# Antibody Fv design against a rubrerythrin diiron-binding domain

The target was a rubrerythrin diiron-binding domain-containing protein from Magnetococcaceae, possibly a single domain of it. The antibody Fv sat on a helical site that mixed many acidic side chains with basic and hydrophobic ones. All complexes were modeled, and every binding outcome was a prediction drawn from them.

Target sequence: MNTVTAILKQALAHEAKGTAIYEKAAEITTHDDSRMLFLELAQMEDGHATQLIEQAAKSFKDINAAELKKFVDEEEGKPAPEAIVAEMADGEMRDVLNAALRFEKEAIDHYNNLLGAVESDDLKRLCQTLLKEEQGHVKQIERTLMSLDMPDEERPDL

Starting Fv: VH: EVQLVQSGAEVKKPGSSVKVSCKASGGSFSRTSISWVRQAPGQGLEWMGGYHPGYDLINYAQKFQGRVTITADESTSTAYMELSSLRSEDTAVYYCARERPRKRGGFISPSTAFEYWGQGTLVTVSS VL: DIQMTQSPSSLSASVGDRVTITCRASQSINGHLNWYQQKPGKAPKLLIYDIFFLESGVPSRFSGSGSGTDFTLTISSLQPEDFATYYCQQGTYFLSTFGQGTKLEIK

Computed backbone of the complex, before any changes:
């Protein structure tokens, strides 16, 4: 297994776990509007895994897209991490979003460390791409958290 | 292998109702979503609604809201679609369809793709 | 609600031709775009799921591409058995929408 594939699998496993986190939150919440939001976020995370496979297949030689898809499917079959599920409590919107935020920030820390350690220009570009994508996820969650304290008329769309 | 077997063709009068059944075999019915899709003669596919038991979620296309009811009986692995206040424009083949499974164990995550289709049920609405 | 618009609505081509069918969504969708083949008198058959991935048993001459709002189905070398109507479809947990279909006729 080459280093590009190893980094990609880590990123895809993270996307699959994000999907599982939001799907679990949708299962446990008792609020219909929260359930809808969590399912939208789960679907967005799953779509990011598909996009990452395509981007990698275009950008790097010897990428097996079918193997990566099989890997994602297997990872999505795993239960959400128990520690994160505990942080979500009864599926209240703020608890779920704070758990998800911590989960995404851990990925940012990981890719920052990789970016500082890898020497190949190709690997640096991959880490930078992954870092930018995870920063986008964090900004989305932070914007949603901020909107919870706003009057309904002022809330941004998700 | 999963198979979806639907009830037989029906002829109905305007203003009446029809209830089409869809029985699943060869796989788990529990926690798997099901959708209903119709096709009028010479026309395209039209999604009517779906039921996602894992999230206790029932949604209907706006066009059918108020006229369609989707139910399921897990003990018999059978889903139902009932369409009321029938009009001649409701003449169509009605399909049930199930999502492509994505994983084993726990909840089956909804796939947005319909891998399994019933054979279709022709409903003819005429006076 | 999301609208799915296919182009062209019908198409004539010869065996061996490369055929491209497009699908445009009224708003961006996150990778949940599927393609179906339907032959007269039959239920639809899933060809491609999640934009790119070939369903089991589908010949490799079929491929999908696209992102955002614009998606394509390509048949690299048309065969006689590919005469059918093709549908794109997007889906969420809440709503599914089909394109209007593209009828492919083989000359």

Numbering ran sequentially along each chain, without an antibody scheme. Each trial was built on the running best and compared with it, and substitutions were carried forward only where stated.

## Light-chain CDR-L3 and CDR-L2

In trial 1, light-chain p.Tyr93Phe was predicted to diminish binding. This CDR-L3 tyrosine had hydrogen-bonded to target Glu23 and rested against Leu39 and Gln43, whereas phenylalanine made only a backbone hydrogen bond to Gln43. The hydroxyl probably anchored the ring, and new heavy-chain contacts with target Arg35 and Gln43 did not compensate.

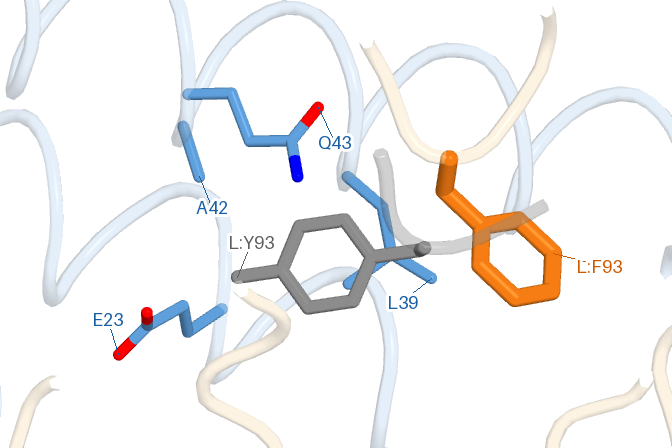
Light-chain p.Tyr93Phe near target Glu23, Leu39 and Gln43, with the old side chain gray, the new one orange and target residues blue. Dashes in these pictures mark polar contacts in a single prediction; the text counts only contacts that most of the models share.

Trial 2 paired heavy-chain p.Pro110Gln with light-chain p.Phe53Tyr and was inferior by the score. In CDR-H3, proline had grazed target Glu23, while glutamine found no lasting partner. In CDR-L2, tyrosine kept target Lys69 but lost Ile53. Heavy-chain Arg104 gained a salt bridge to target Glu23, and neither substitution could be blamed alone.

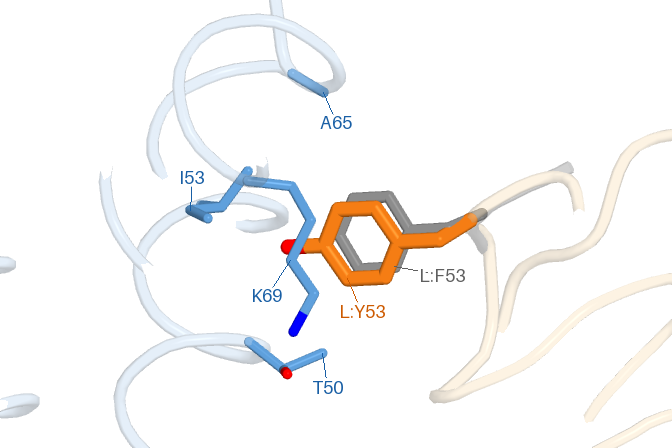
Light-chain p.Phe53Tyr near target Ile53 and Lys69.

With light-chain p.Gly91Tyr/p.Thr92Leu, trial 3 was predicted to bind far more weakly. The glycine backbone had hydrogen-bonded to target Gln43 and the threonine had lain against it, but both replacements only skimmed it. Light-chain Tyr93 also lost its bond to target Glu23, suggesting that the added bulk displaced CDR-L3.

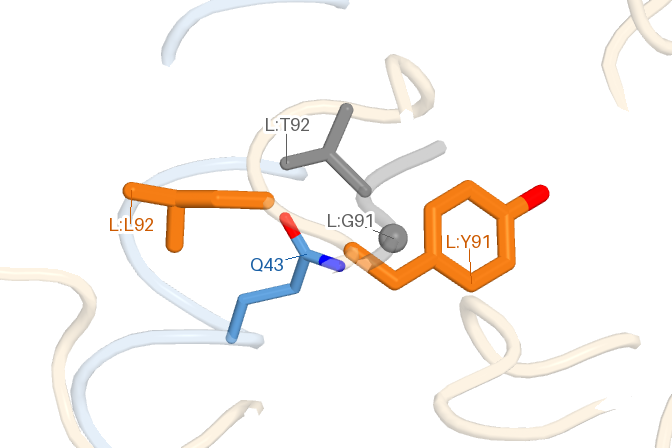
Light-chain p.Gly91Tyr/p.Thr92Leu beside target Gln43.

## Heavy-chain CDR-H2 and CDR-H3

Heavy-chain p.Tyr55Asp, in trial 4, was far inferior by the score. The CDR-H2 tyrosine had covered target Ala26, Glu27 and Leu39. The variant could not be placed reliably, so its contacts were unknown, but a short carboxylate seemed ill-suited to a partly hydrophobic patch bordered by glutamates.

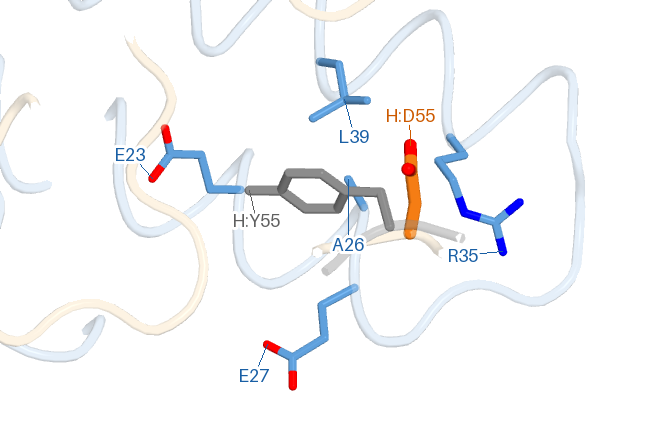
Heavy-chain p.Tyr55Asp, overlaid on the earlier design's pose, near target Ala26, Glu27 and Leu39.

Trial 5, heavy-chain p.Arg102Lys, left predicted binding about the same. Lysine preserved this CDR-H3 position's salt bridge to target Glu76 and added one to Asp46. Either positive side chain apparently suited these acidic neighbors.

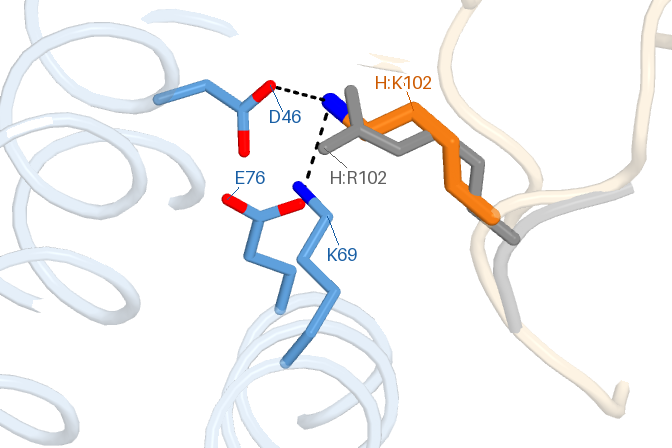
Heavy-chain p.Arg102Lys near target Asp46 and Glu76.

## Light-chain CDR-L2 around target Thr50

In trial 6, light-chain p.Phe53Gly/p.Leu95Thr was predicted to boost binding and became the running best. Glycine gave up the ring's contact with target Ile53 and only brushed Lys69. However, light-chain Ile51 now reached target Thr50, and light-chain Phe52 reached target Ile53 and Ala65. Removing the ring may have let CDR-L2 settle differently. Position 95 in CDR-L3 had no persistent target contact before or after, but its contribution could not be separated.

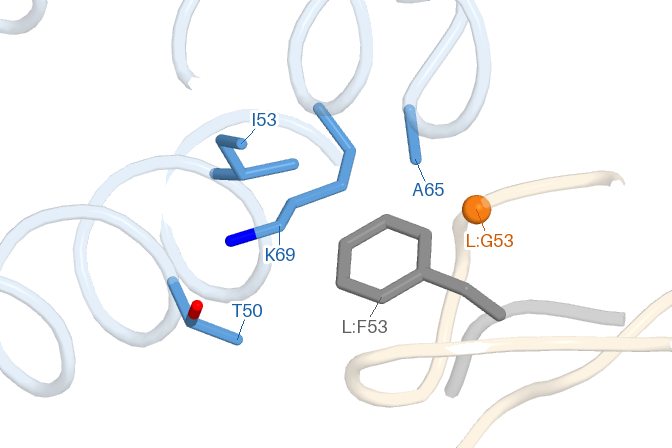
Light-chain p.Phe53Gly near target Thr50, Ile53, Ala65 and Lys69.

Light-chain p.Ile51Thr made little difference to the score in trial 7. The smaller side chain loosened the contact with target Thr50, while heavy-chain Arg31 gained a salt bridge to target Glu27. The isoleucine contact was either minor or offset elsewhere.

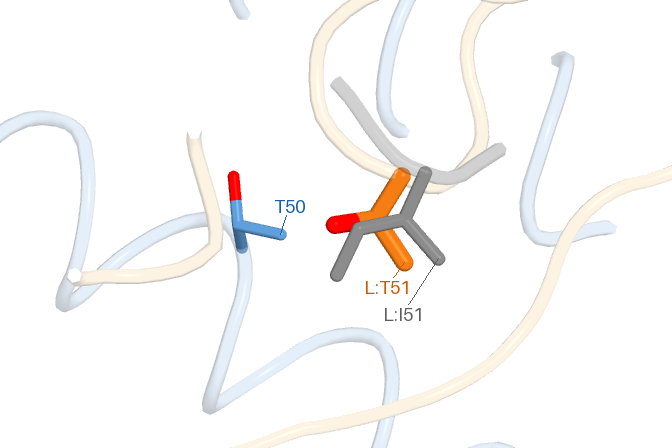
Light-chain p.Ile51Thr beside target Thr50.

## The surface around target Glu27 and Leu39

Trial 8, heavy-chain p.Tyr55Phe, was level with the running best by the score. Phenylalanine still covered target Ala26, Glu27 and Leu39, retained the backbone hydrogen bond to Arg35 seen in the running best, and also touched Glu23. Here the ring seemed to matter and the hydroxyl did not.

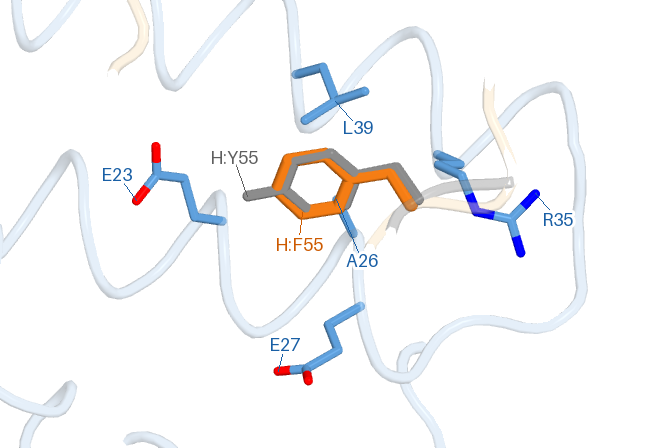
Heavy-chain p.Tyr55Phe near target Glu23, Ala26, Glu27, Arg35 and Leu39.

For light-chain p.Phe94Asp, in trial 9, weaker binding was predicted. The CDR-L3 ring had lain across target Met36, Leu39 and Glu40, and aspartate held none of them. Light-chain Tyr93 again lost its bond to target Glu23. Uncovering hydrophobic surface was the likely cost, perhaps compounded by repulsion from Glu40.

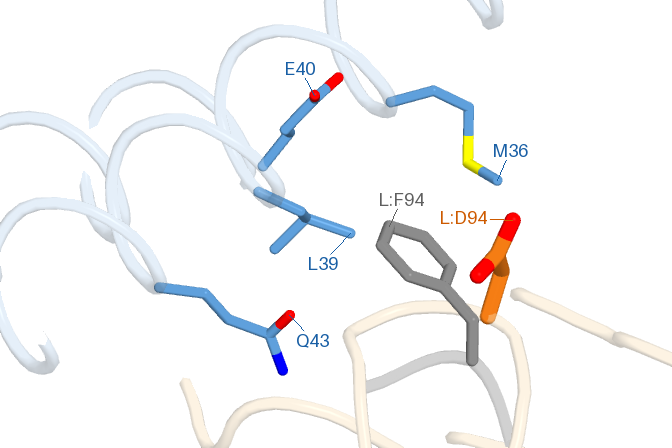
Light-chain p.Phe94Asp near target Met36, Leu39 and Glu40.

Trial 10 combined heavy-chain p.Tyr55Leu with light-chain p.Tyr49Thr and was inferior by the score. Leucine touched target Ala26, Arg35 and Leu39 but lost Glu27 and the backbone bond. The light-chain framework tyrosine had leaned on target Lys69 and hydrogen-bonded to Asp73, and threonine did neither. The salt bridge from heavy-chain Arg100 to target Asp73 also disappeared. Either shortened side chain could have been responsible.

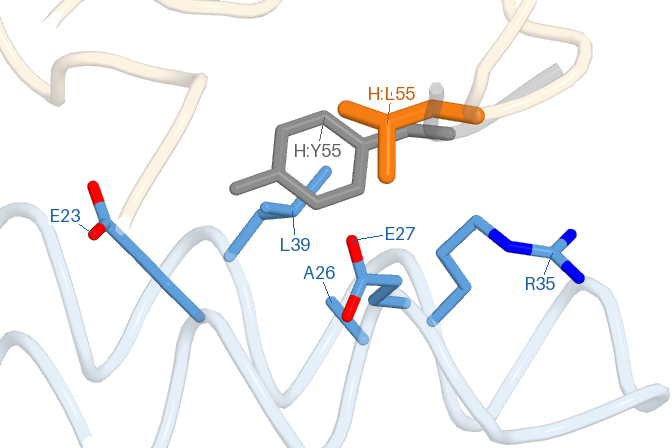
Heavy-chain p.Tyr55Leu near target Ala26, Glu27, Arg35 and Leu39.

In trial 11, heavy-chain p.His52Val/p.Tyr55Phe had no clear effect on predicted binding. Neither histidine nor valine at this CDR-H2 position engaged the target consistently. Phenylalanine lacked the backbone bond to target Arg35 this time but still covered Ala26, Glu27 and Leu39, again pointing to the ring as the useful feature.

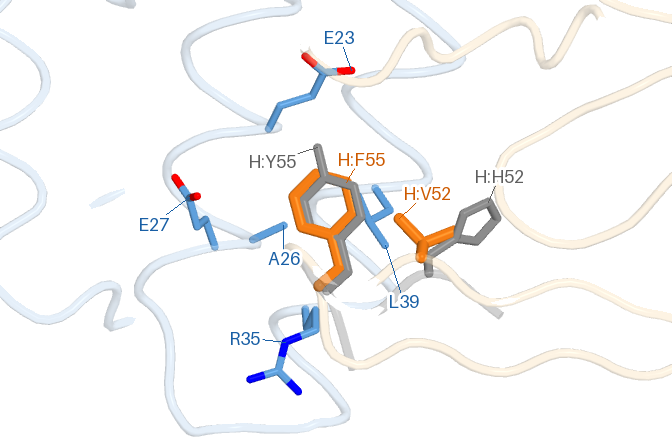
Heavy-chain p.His52Val/p.Tyr55Phe with target Ala26, Glu27, Arg35 and Leu39.

Heavy-chain p.Gly54Asp with light-chain p.Gly31His was predicted to diminish binding in trial 12. The CDR-H2 position stayed at the fringe of target Glu27, while the CDR-L1 position traded a faint contact with target Thr50 for one with Gly47. These contacts did not explain the result, though charge repulsion or backbone strain from replacing glycine was possible.

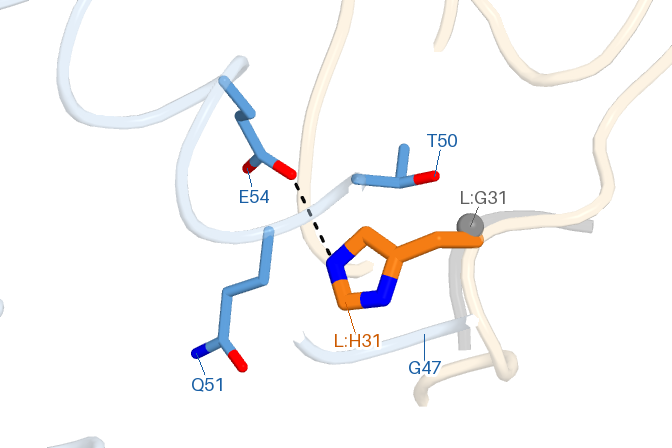
Light-chain p.Gly31His near target Gly47 and Thr50.

## Charged and aromatic positions across the interface

Trial 13, light-chain p.Asp50Lys, left the score essentially unchanged. The CDR-L2 aspartate had formed a salt bridge with target Lys69 while sitting near Asp46 and Asp73. Lysine instead paired with Asp46 and Glu76 while sitting near Lys69. In this mixed environment, each charge apparently met both attraction and repulsion.

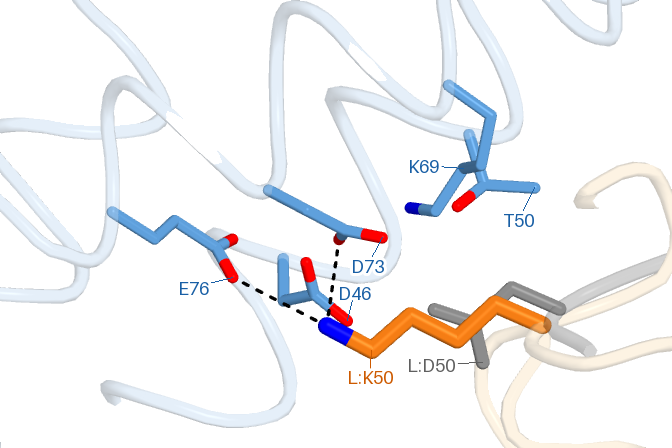
Light-chain p.Asp50Lys among target Asp46, Lys69, Asp73 and Glu76.

Carrying heavy-chain p.Tyr55Arg and light-chain p.Thr92Ser, trial 14 was predicted to bind more weakly. Arginine surrendered the ring's contacts and only grazed target Glu27, forming no salt bridge despite its complementary charge. Serine drew back from target Gln43. Both losses were plausible causes.

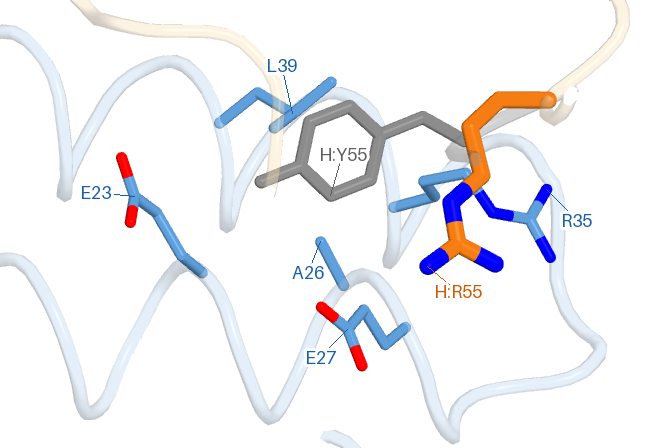
Heavy-chain p.Tyr55Arg near target Ala26, Glu27, Arg35 and Leu39.

In trial 15, heavy-chain p.Lys103Glu was superior by the score and became the running best. This CDR-H3 lysine had touched target Gly77 in the starting design but had no persistent contact by this stage, and neither did glutamate. Contacts therefore left the gain unexplained, although longer-range electrostatics or loop shape may have contributed.

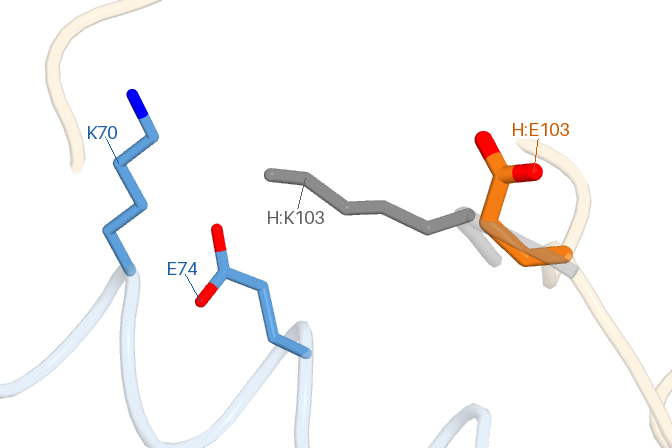
Heavy-chain p.Lys103Glu with target Lys70 and Glu74.

Trial 16, heavy-chain p.Phe107Trp with light-chain p.Phe94Thr, was predicted to diminish binding. Tryptophan preserved the CDR-H3 contact with target Glu27. Threonine kept target Met36 but lost Leu39 and Glu40, and light-chain Tyr93 lost its backbone bond to target Gln43. This echoed the ring loss in trial 9, though a cost from tryptophan could not be excluded.

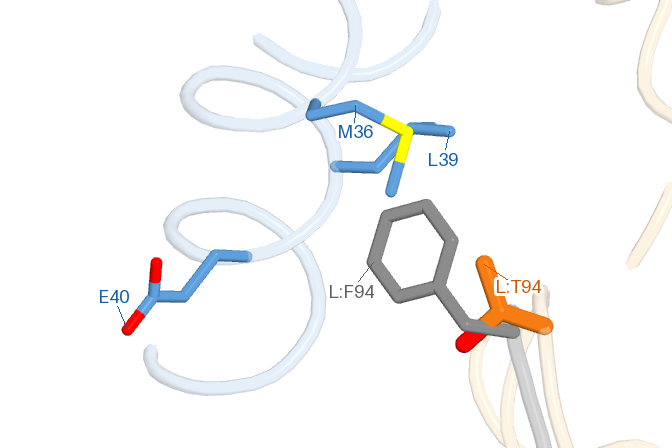
Light-chain p.Phe94Thr near target Met36, Leu39 and Glu40.

## The final interface

The overall best came from trial 15 and carried light-chain p.Phe53Gly/p.Leu95Thr and heavy-chain p.Lys103Glu. It was predicted to bind more tightly than the starting Fv, with a confidently modeled interface.

Final Fv: VH: EVQLVQSGAEVKKPGSSVKVSCKASGGSFSRTSISWVRQAPGQGLEWMGGYHPGYDLINYAQKFQGRVTITADESTSTAYMELSSLRSEDTAVYYCARERPRERGGFISPSTAFEYWGQGTLVTVSS VL: DIQMTQSPSSLSASVGDRVTITCRASQSINGHLNWYQQKPGKAPKLLIYDIFGLESGVPSRFSGSGSGTDFTLTISSLQPEDFATYYCQQGTYFTSTFGQGTKLEIK

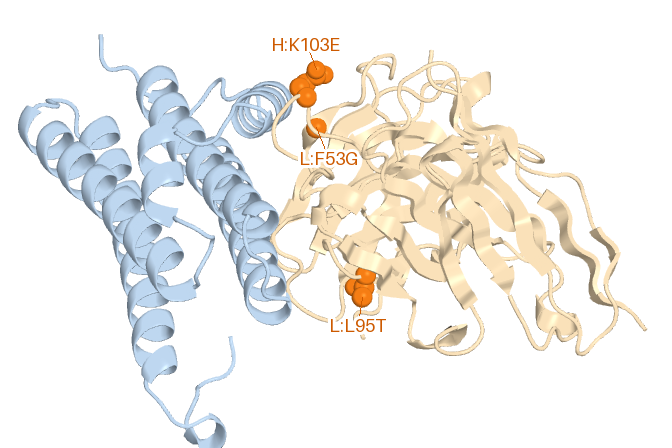
The whole final complex, with the target pale blue, the binder pale orange and side chains differing from the start as orange spheres.

The predictions favored aromatic side chains around target Leu39: tyrosine or phenylalanine at heavy-chain 55, phenylalanine at light-chain 94, and tyrosine at light-chain 93, whose hydroxyl could reach target Glu23. They also favored keeping the compact light-chain Gly91 and Thr92 beside target Gln43. Light-chain Gly53, introduced together with Thr95, accompanied broader contact between light-chain Phe52 and the surface around target Ile53.

Among the charged positions, heavy-chain 102 accepted arginine or lysine opposite target Glu76, heavy-chain 103 did better with glutamate than lysine, and light-chain 50 tolerated either charge. The changes to avoid, by these predictions, were replacing the rings around target Leu39 with small or charged residues, removing the light-chain Tyr93 hydroxyl, and crowding target Gln43 with bulky side chains.